Substitutions in a minibinder directed at ribose-5-phosphate isomerase A

An isoleucine on an accessible β-strand marked the site on the target, ribose-5-phosphate isomerase A from Neisseria meningitidis serogroup A. It offered a 63-residue minibinder both a hydrophobic side chain and a backbone available for hydrogen bonding. All structures and effects on binding were computed, not measured, and may be mistaken.

Target sequence: MTTQDELKRIAAEKAVEFVPENEYIGIGTGSTINFFIEALGKSGKKIKGAVSTSKKSSELLAQYDIPVVSLNEVSGLAVYIDGADEVNHALQMIKGGGGAHLNEKIVASASEKFVCIADESKYVSRLGKFPLPVEVVESARSLVSRKLLAMGGQPELRIGYTTFYGNQIVDVHGLNIDQPLTMEDEINKITGVLENGIFARDAADVLILGTEEGAKVIYPCQG

Starting binder: MRYRLYPNEDQFDDPNSPYAQLLRAYEERFGPDDDDWDDEGAYGGGKYKTLTEEQFQEILALQ

Computed backbone of the complex, before any changes:
């Protein structure tokens, strides 16, 4: 029986083939990304450097002598490699389970191509079983939570946690995300919200799924 | 409103962090239990616990 970690590694190893040499790339966060950084580092492939979305990813990149640079130091990124908490058939995603979705969306928007890597359990027909993370300014958390409740969600505050930018996260359970792009926009219109975890505007261009039968490469709309 | 105990990536070993203080209070009141966290964006070594408002007020009362 293939473990979830083995499935993540299968997807991560395949993703190295999508990394162009001698370019800057964006690198996401999470356990699947840790496998990707290891695979990239062991591959011998040479890139100019990486823009990271977390301290952990930066530390791993440094272990493999991959230069970490600021997004402000580059004109763009050839590819962004990241995981997702859920990904649908249009390659739209929920991200932010680890609280990094604001950084992740910034890097994704700066990238020519977004390659999502995930084990097959993340591939869903409808987004929303995973609770939607929403980064909020601390003073607005109650206001934002009440508005999310009015939208049919059930808000849950992360306690003991502060984002990289010093903000809070409200995870929203039970939202009906039939139209992900519309929901992404409506939540981001709430004053006090910095960014939510729906990646419909910045959807993936390629999905690599780790399966018991190997890596499966999926493109949007019969890609 | 529900509340979820959630570690920051650099707080696991700091016994004075807000996370560590809340975790100790949780375990004192409800006992240790197995972790149940999602590995996408999780920072290893932490525990994720969801509390009702009532449970959260109970651990705050322990200080």
């Amino acid at each position: 029986m293939t473990t979830q970690d083995e499935l993540k590694r299968i997807a991560a190893e395949k993703a190295v083939e999508f990394v162009p040499e001698n370019e800057y790339i964006g690198i996401g966060t999470g356990s699947t990304i840790n496998f990707f950084i290891e695979a990239l580092g062991k591959s011998g492939k040479k890139i100019k450097g990486a823009v990271s979305t977390s301290k952990k990813s930066s530390e791993l990149l440094a272990q493999y002598d991959i230069p970490v640079v600021s997004l402000n130091e580059v004109s763009g990124l050839a590819v962004y490699i990241d995981g997702a908490d859920e990904v649908n058939h249009a390659l739209q995603m929920i991200k932010g389970g680890g609280g990094a979705h604001l950084n992740e969306k910034i890097v994704a928007s700066a990238s020519e191509k977004f390659v999502c890597i995930a084990d097959e359990s993340k591939y869903v027909s409808r987004l929303g079983k995973f609770p939607l993370p929403v980064e909020v300014v601390e003073s607005a958390r109650s206001l934002v939570s009440r508005k999310l409740l009015a939208m049919g969600g059930q808000p849950e505050l992360r306690i003991g946690y502060t984002t990289f930018y010093g903000n809070q996260i409200v995870d929203v359970h039970g939202l009906n995300i039939d139209q992900p792009l519309t929901m992404e926009d409506e939540i981001n219109k709430i004053t006090g919200v910095l960014e939510n975890g729906i990646f419909a505007r910045d959807a993936a261009d390629v999905l690599i799924l780790g399966t018991e039968e190997g890596a499966k490469v999926i493109y949007p709309c019969q890609g | 409103m529900r509340y979820r105990l959630y570690p920051n990536e650099d707080q696991f070993d700091d016994p004075n962090s807000p996370y560590a203080q809340l975790l100790r209070a949780y375990e004192e009141r409800f006992g240790p239990d197995d972790d149940d966290w999602d590995d996408e964006g999780a920072y290893g070594g932490g525990k994720y616990k969801t509390l009702t408002e009532e449970q959260f007020q109970e651990i705050l009362a322990l200080q």

Initially, the binder's first strand paired with target Leu157 and Ile159 through the backbones of Arg2 and Arg4. Binder Tyr3, Leu5 and Phe56 surrounded that isoleucine, while Arg2 and Thr50 made polar contacts with target Glu156. Each variant was built on the parent, the best design up to that point. Residues belong to the binder unless assigned to the target.

(1) For p.Tyr6Gln/p.Pro7Gly/p.Gly41Asp/p.Thr50Asn, the predicted change in binding was a decrease. In the parent, Tyr6 lay against target Arg158 and Tyr161, and Thr50, on the second strand, hydrogen-bonded to target Glu156. Loop residues Pro7 and Gly41 made little or no contact. The variant could not be placed reliably, so its contacts were unknown and no single substitution could be blamed.

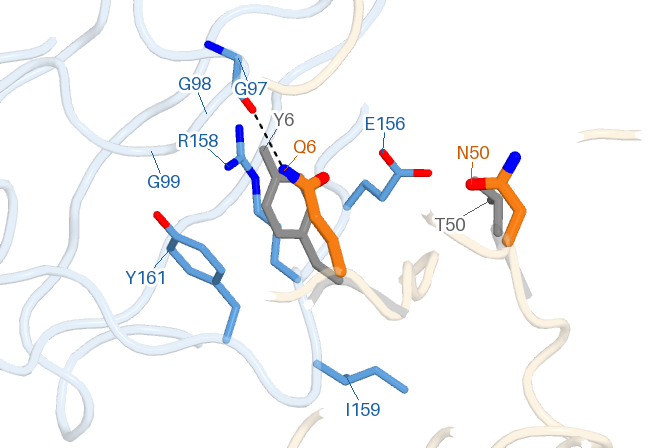
Substitutions p.Tyr6Gln/p.Thr50Asn near target Gly97, Glu156, Arg158 and Tyr161, with old side chains gray, new ones orange and target residues blue. Only one of the repeated predictions is pictured each time, with dashes for its possible hydrogen bonds; a bond that most other predictions lack is treated as absent in the text.

(2) The computed verdict on p.Met1Ile/p.Tyr6Gln was a gain. Ile1 only grazed target Pro155, where methionine had rested. Gln6 kept the hydrogen bond to the target Gly97 backbone and still lay against target Arg158, but gave up tyrosine's other contacts. The binder shifted, Arg4 gained a salt bridge to target Asp171 and contact with target Arg158, and Pro18 met target Gly160. This reseating may have outweighed the local losses. The variant became the parent.

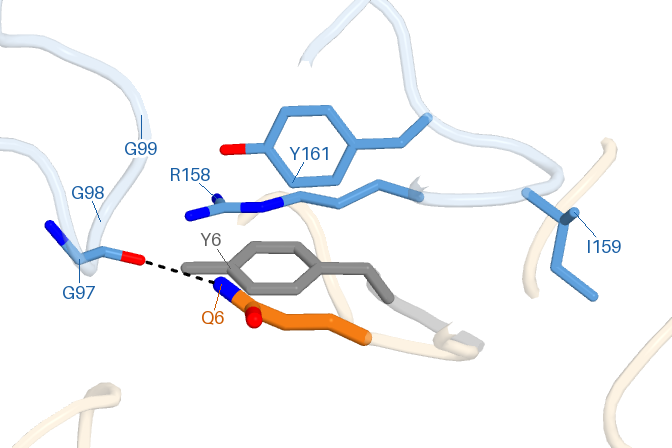
Substitution p.Tyr6Gln beside target Gly97, Arg158, Ile159 and Tyr161.

(3) In the prediction, p.Pro7Gly/p.Gln11Glu/p.Phe56Tyr/p.Gln63Leu appeared neutral. Tyr56, in the second helix, covered target Ile159 as phenylalanine had, consistent with their shared aromatic ring. The three loop positions had marginal contact at most. Elsewhere, Glu40 bonded to target Lys8 and Ser31 but approached the like-charged target Asp5, and Tyr43 left target Phe130. These changes may have cancelled out, and the parent was kept.

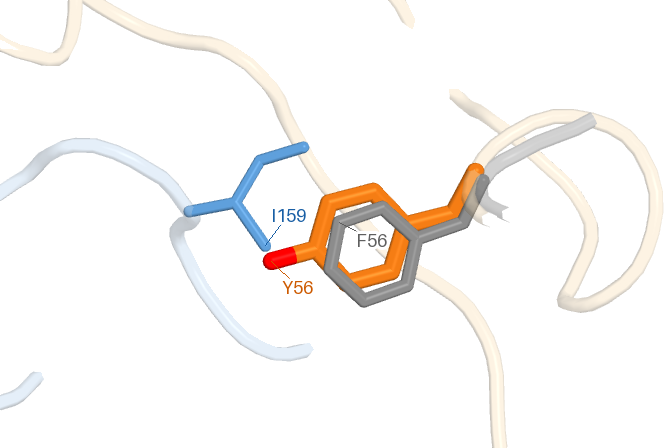
Substitution p.Phe56Tyr beside target Ile159.

(4) Variant p.Asn8Tyr/p.Thr50Lys, modelled against the target, showed a large loss in affinity. Loop residue Asn8 had rested on target Tyr161 and hydrogen-bonded to the target Thr162 backbone, while Thr50 had bonded to target Glu156. Larger side chains may not have fitted these short polar contacts, although no dependable arrangement emerged to confirm this.

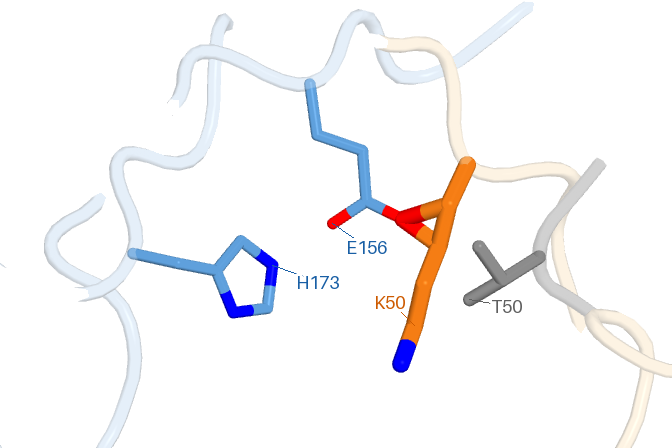
Substitution p.Thr50Lys near target Glu156 and His173.

(5) Against the parent, p.Leu5Ile/p.Gln6Tyr/p.Gln11Asp/p.Phe56Tyr tied on predicted affinity. Ile5 and Tyr56 preserved the hydrophobic cover of target Ile159, and Asp11 remained peripheral. Tyr6 recovered contact with target Tyr161 and a backbone hydrogen bond to target Ile159. Gains elsewhere included a salt bridge from Asp10 to target Lys55, but Arg4 lost its bridges to target Glu156 and Asp171, plausibly offsetting them. Nothing was carried forward.

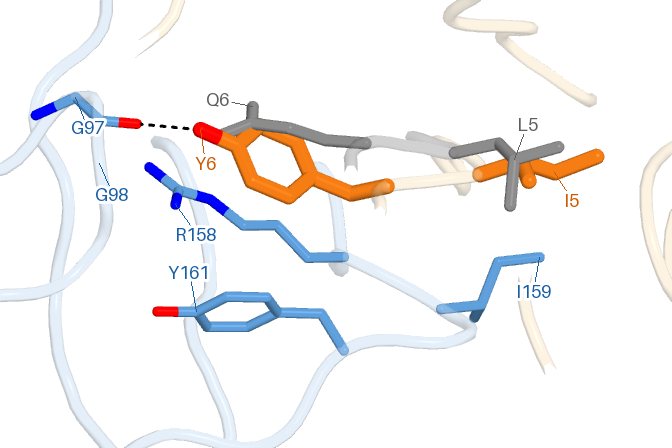
Substitutions p.Leu5Ile/p.Gln6Tyr with target Gly97, Arg158, Ile159 and Tyr161.

(6) The expected outcome of p.Glu40Asp/p.Phe56Tyr for engagement of the target was a loss. The shorter loop acid skimmed target Gln4 as before, and Tyr56 stayed on target Ile159. Asp10 parted from target Lys55, whereas Gln6 gained a backbone hydrogen bond to target Ile159 and Tyr43 reached target Pro131. These contacts did not clearly explain the decline.

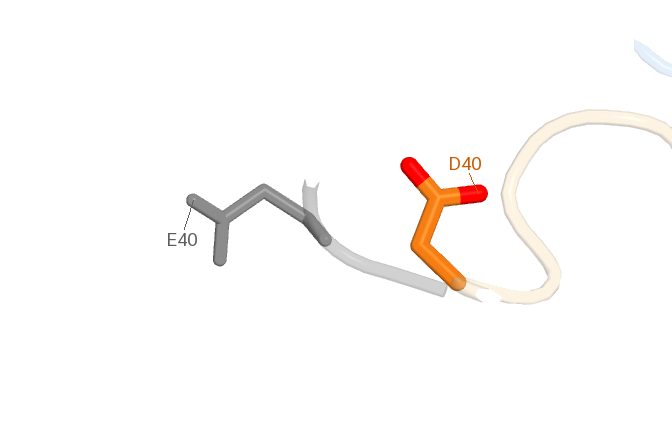
Substitution p.Glu40Asp, with the old binder laid onto the new pose and no target residue close enough to draw.

(7) For p.Tyr3Arg/p.Ala42Lys, the computed change in binding was a large decrease. Tyr3 had stretched across target Leu157 and Ile159, and loop residue Ala42 had touched target Phe130. No reliable complex was obtained. Both substitutions put long, charged side chains at hydrophobic contacts, where the cost of shedding water would probably go unrepaid.

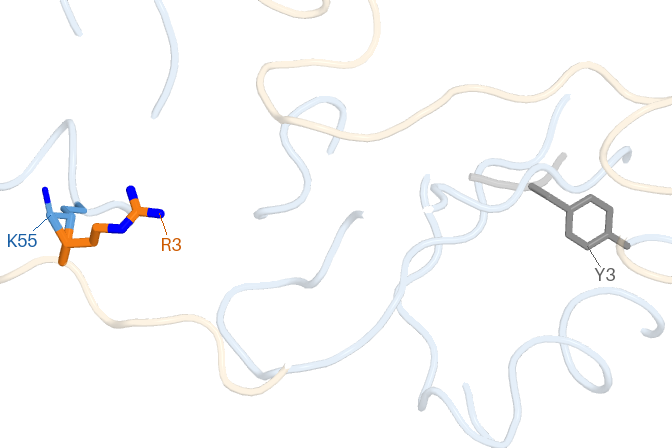
Substitution p.Tyr3Arg with target Lys55, the old binder superposed on the new pose.

(8) The predicted verdict on p.Gln6Tyr/p.Pro15Glu/p.Glu40Asp/p.Ala42Gly was a heavy loss. The variant's position on the target was uncertain. Gly42 lacked the methyl group with which alanine could meet target Phe130, while Pro15 and Glu40 had made little or no contact. Removing a proline and adding a glycine may have loosened the loops. Tyrosine at position 6 had been tolerated in variant 5, so it seemed an unlikely sole cause.

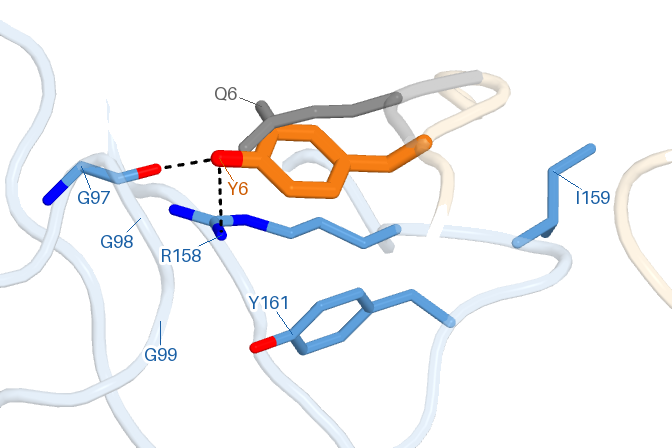
Substitution p.Gln6Tyr near target Gly97, Arg158, Ile159 and Tyr161.

(9) As modelled, p.Arg4Leu/p.Pro7Tyr/p.Asp10Leu/p.Tyr43Leu appeared to compromise binding severely. Arg4 had bridged target Glu156 and Asp171, and Asp10 had touched target Lys55 and hydrogen-bonded to the target Lys56 backbone. Tyr43 had leaned on target Phe130, while Pro7 only brushed target Tyr161. Leucine's inability to make polar side-chain bonds offered a likely explanation, but the variant had no trustworthy placement.

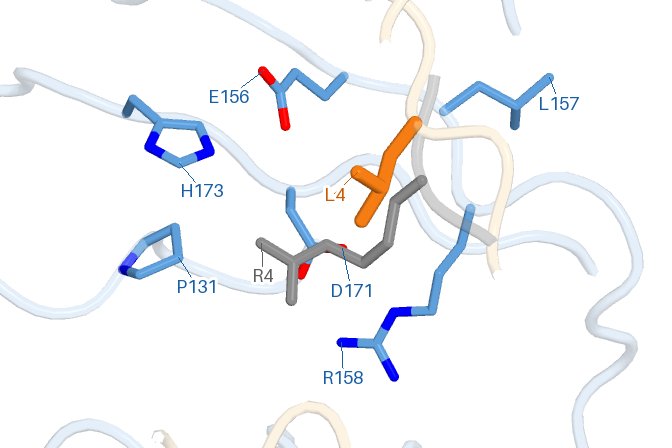
Substitution p.Arg4Leu among target Glu156, Arg158, Asp171 and His173.

(10) Variant p.Arg4Tyr/p.Asn8Thr/p.Tyr19Gln/p.Tyr43Pro showed a large loss in computed affinity for the target. It removed the charge facing target Glu156 and Asp171, the amide beside target Thr162 and the ring on target Phe130. Tyr19, in the first helix, had scarcely reached target Gly160. The new contacts could not be established. Like variant 9, it suggested a role for Arg4 or Tyr43 without separating them.

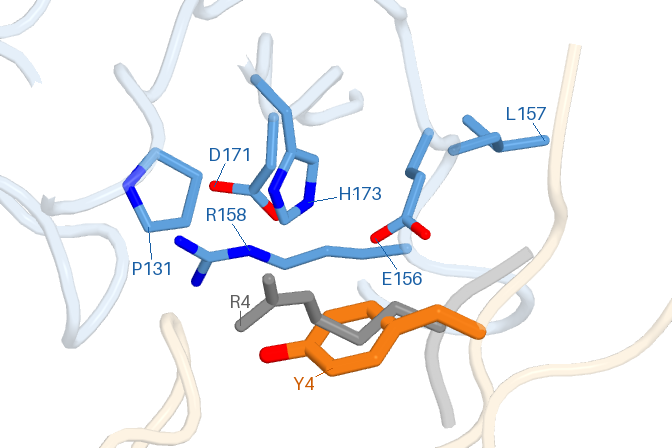
Substitution p.Arg4Tyr among target Glu156, Arg158, Asp171 and His173.

(11) Against the parent, p.Gln6Trp/p.Asp10Tyr lost by a wide margin on predicted affinity. Both original loop residues had hydrogen-bonded to the target backbone, at Gly97 and Lys56 respectively. No convincing complex emerged. Since tyrosine had fitted at position 6, a ring as such was probably acceptable there, but the larger indole or the loss of an acid beside two target lysines may not have been.

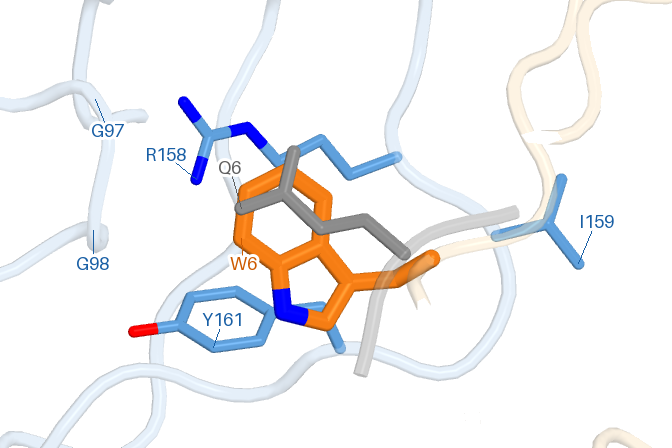
Substitution p.Gln6Trp beside target Gly97, Arg158, Ile159 and Tyr161.

(12) The modelled outcome of p.Ile1Met/p.Gly41Asp for engagement of the target was an improvement. Met1 settled back on target Pro155, and Asp41 reached target Gly98, whereas glycine had made no lasting contact. The binder shifted, bringing Glu9 onto target Ser54 and Lys55, while Asp10 left that lysine and Tyr43 left target Phe130. Either substitution could have contributed, possibly by adding contact surface. This variant became the parent, with Gln6 retained.

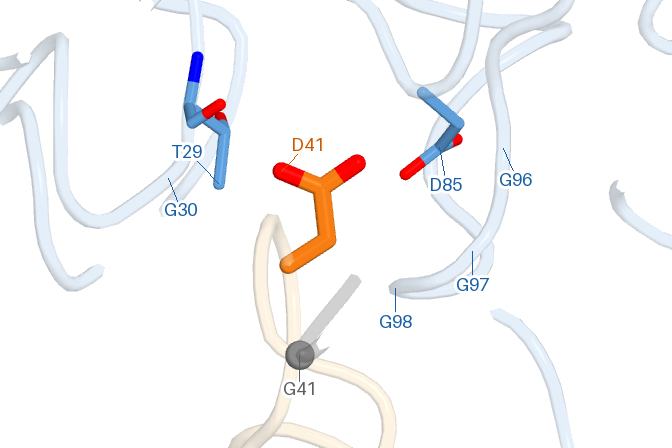
Substitution p.Gly41Asp near target Gly30, Asp85 and Gly98, with the old binder laid onto the new pose.

(13) For p.Pro7Gly/p.Phe56Tyr, the predicted change in binding was a decrease. Gly7 lost proline's faint contact with target Tyr161, and Tyr56 remained on target Ile159. Asp39 gained contacts with target Lys8 and Lys122, but Arg4 lost its salt bridge to target Asp171 and Asn8 its hydrogen bond to target Thr162. Those losses may have dominated, and the parent was kept.

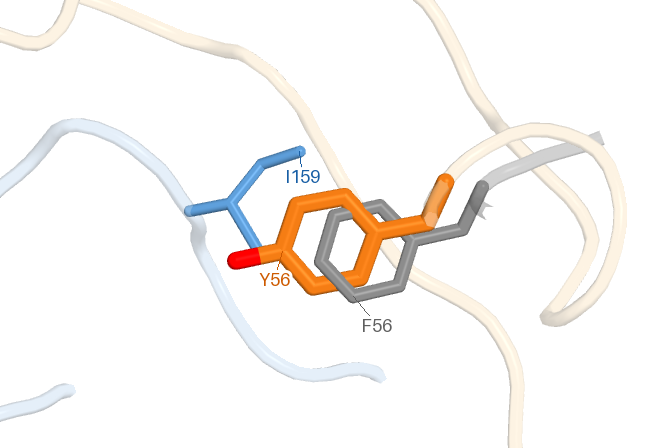
Substitution p.Phe56Tyr with target Ile159.

(14) The computed verdict on p.Pro7Gly/p.Phe12Ile/p.Phe56Tyr/p.Gln63Leu was a gain. Gly7 grazed target Tyr161 and Tyr56 covered target Ile159, like their predecessors. Asp39 formed a salt bridge with target Lys8 and Asp41 engaged target Gly30 and Ser31, while Glu9 and Glu40 each gave up contact elsewhere. Only Ile12 and Leu63 distinguished this design from variant 13. Neither loop position touched the target steadily, before or after, so their joint effect was presumably indirect. All four substitutions were kept.

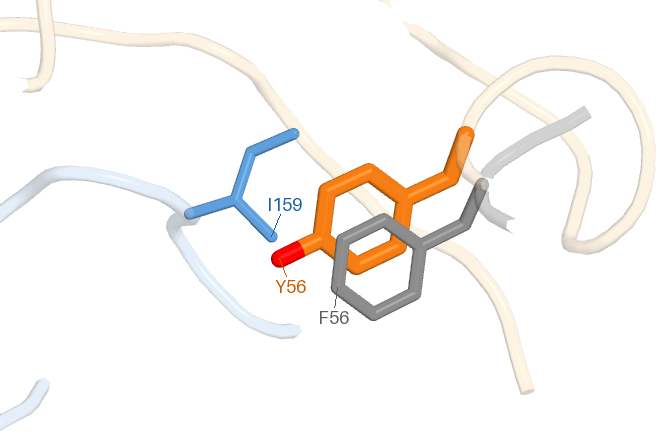
Substitution p.Phe56Tyr next to target Ile159.

Variant 14 was the best design overall, differing from the start by p.Tyr6Gln/p.Pro7Gly/p.Phe12Ile/p.Gly41Asp/p.Phe56Tyr/p.Gln63Leu. Its predicted binding was far better than that of the start, and its interface was modelled with moderate confidence.

Final binder: MRYRLQGNEDQIDDPNSPYAQLLRAYEERFGPDDDDWDDEDAYGGGKYKTLTEEQYQEILALL

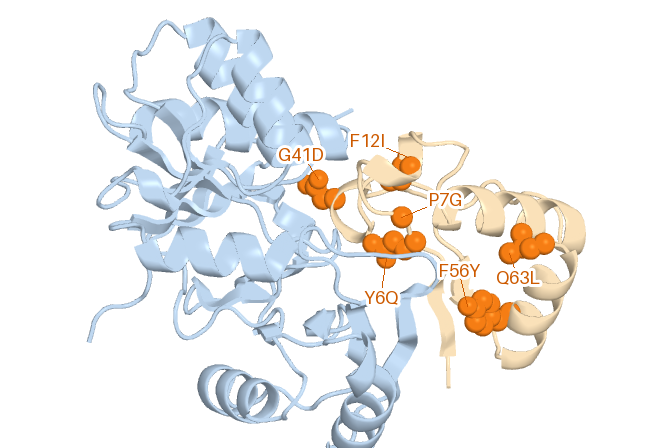
The whole final complex, with the target pale blue, the binder pale orange and side chains that differ from the start as orange spheres.

Overall, the predictions favored a binder strand paired with target Leu157 and Ile159, with hydrophobic or aromatic side chains at positions 3, 5, 22 and 56 enclosing the isoleucine. Arginines at positions 2 and 4 complemented target Glu156, with Arg4 also reaching target Asp171. Gln6 and Asn8 supplied hydrogen bonds to the target backbone at Gly97 and Thr162, and Ala42 and Tyr43 gave target Phe130 a small nonpolar partner and an aromatic one. Acids suited positions 39 and 41: both paired with target Lys8, Asp39 also bridged to target Lys122, and Asp41 hydrogen-bonded to target Ser31 and Thr32.

The predictions disfavored variants that put positive charge at positions 3 and 42, removed Arg4 together with Tyr43, or placed tryptophan at position 6 or tyrosine at 8 or 10. They also leaned toward keeping Thr50, since both variants that replaced it fared worse, although it made no steady contact in the final complex. Because substitutions always came in groups, these preferences applied more securely to combinations than to single residues.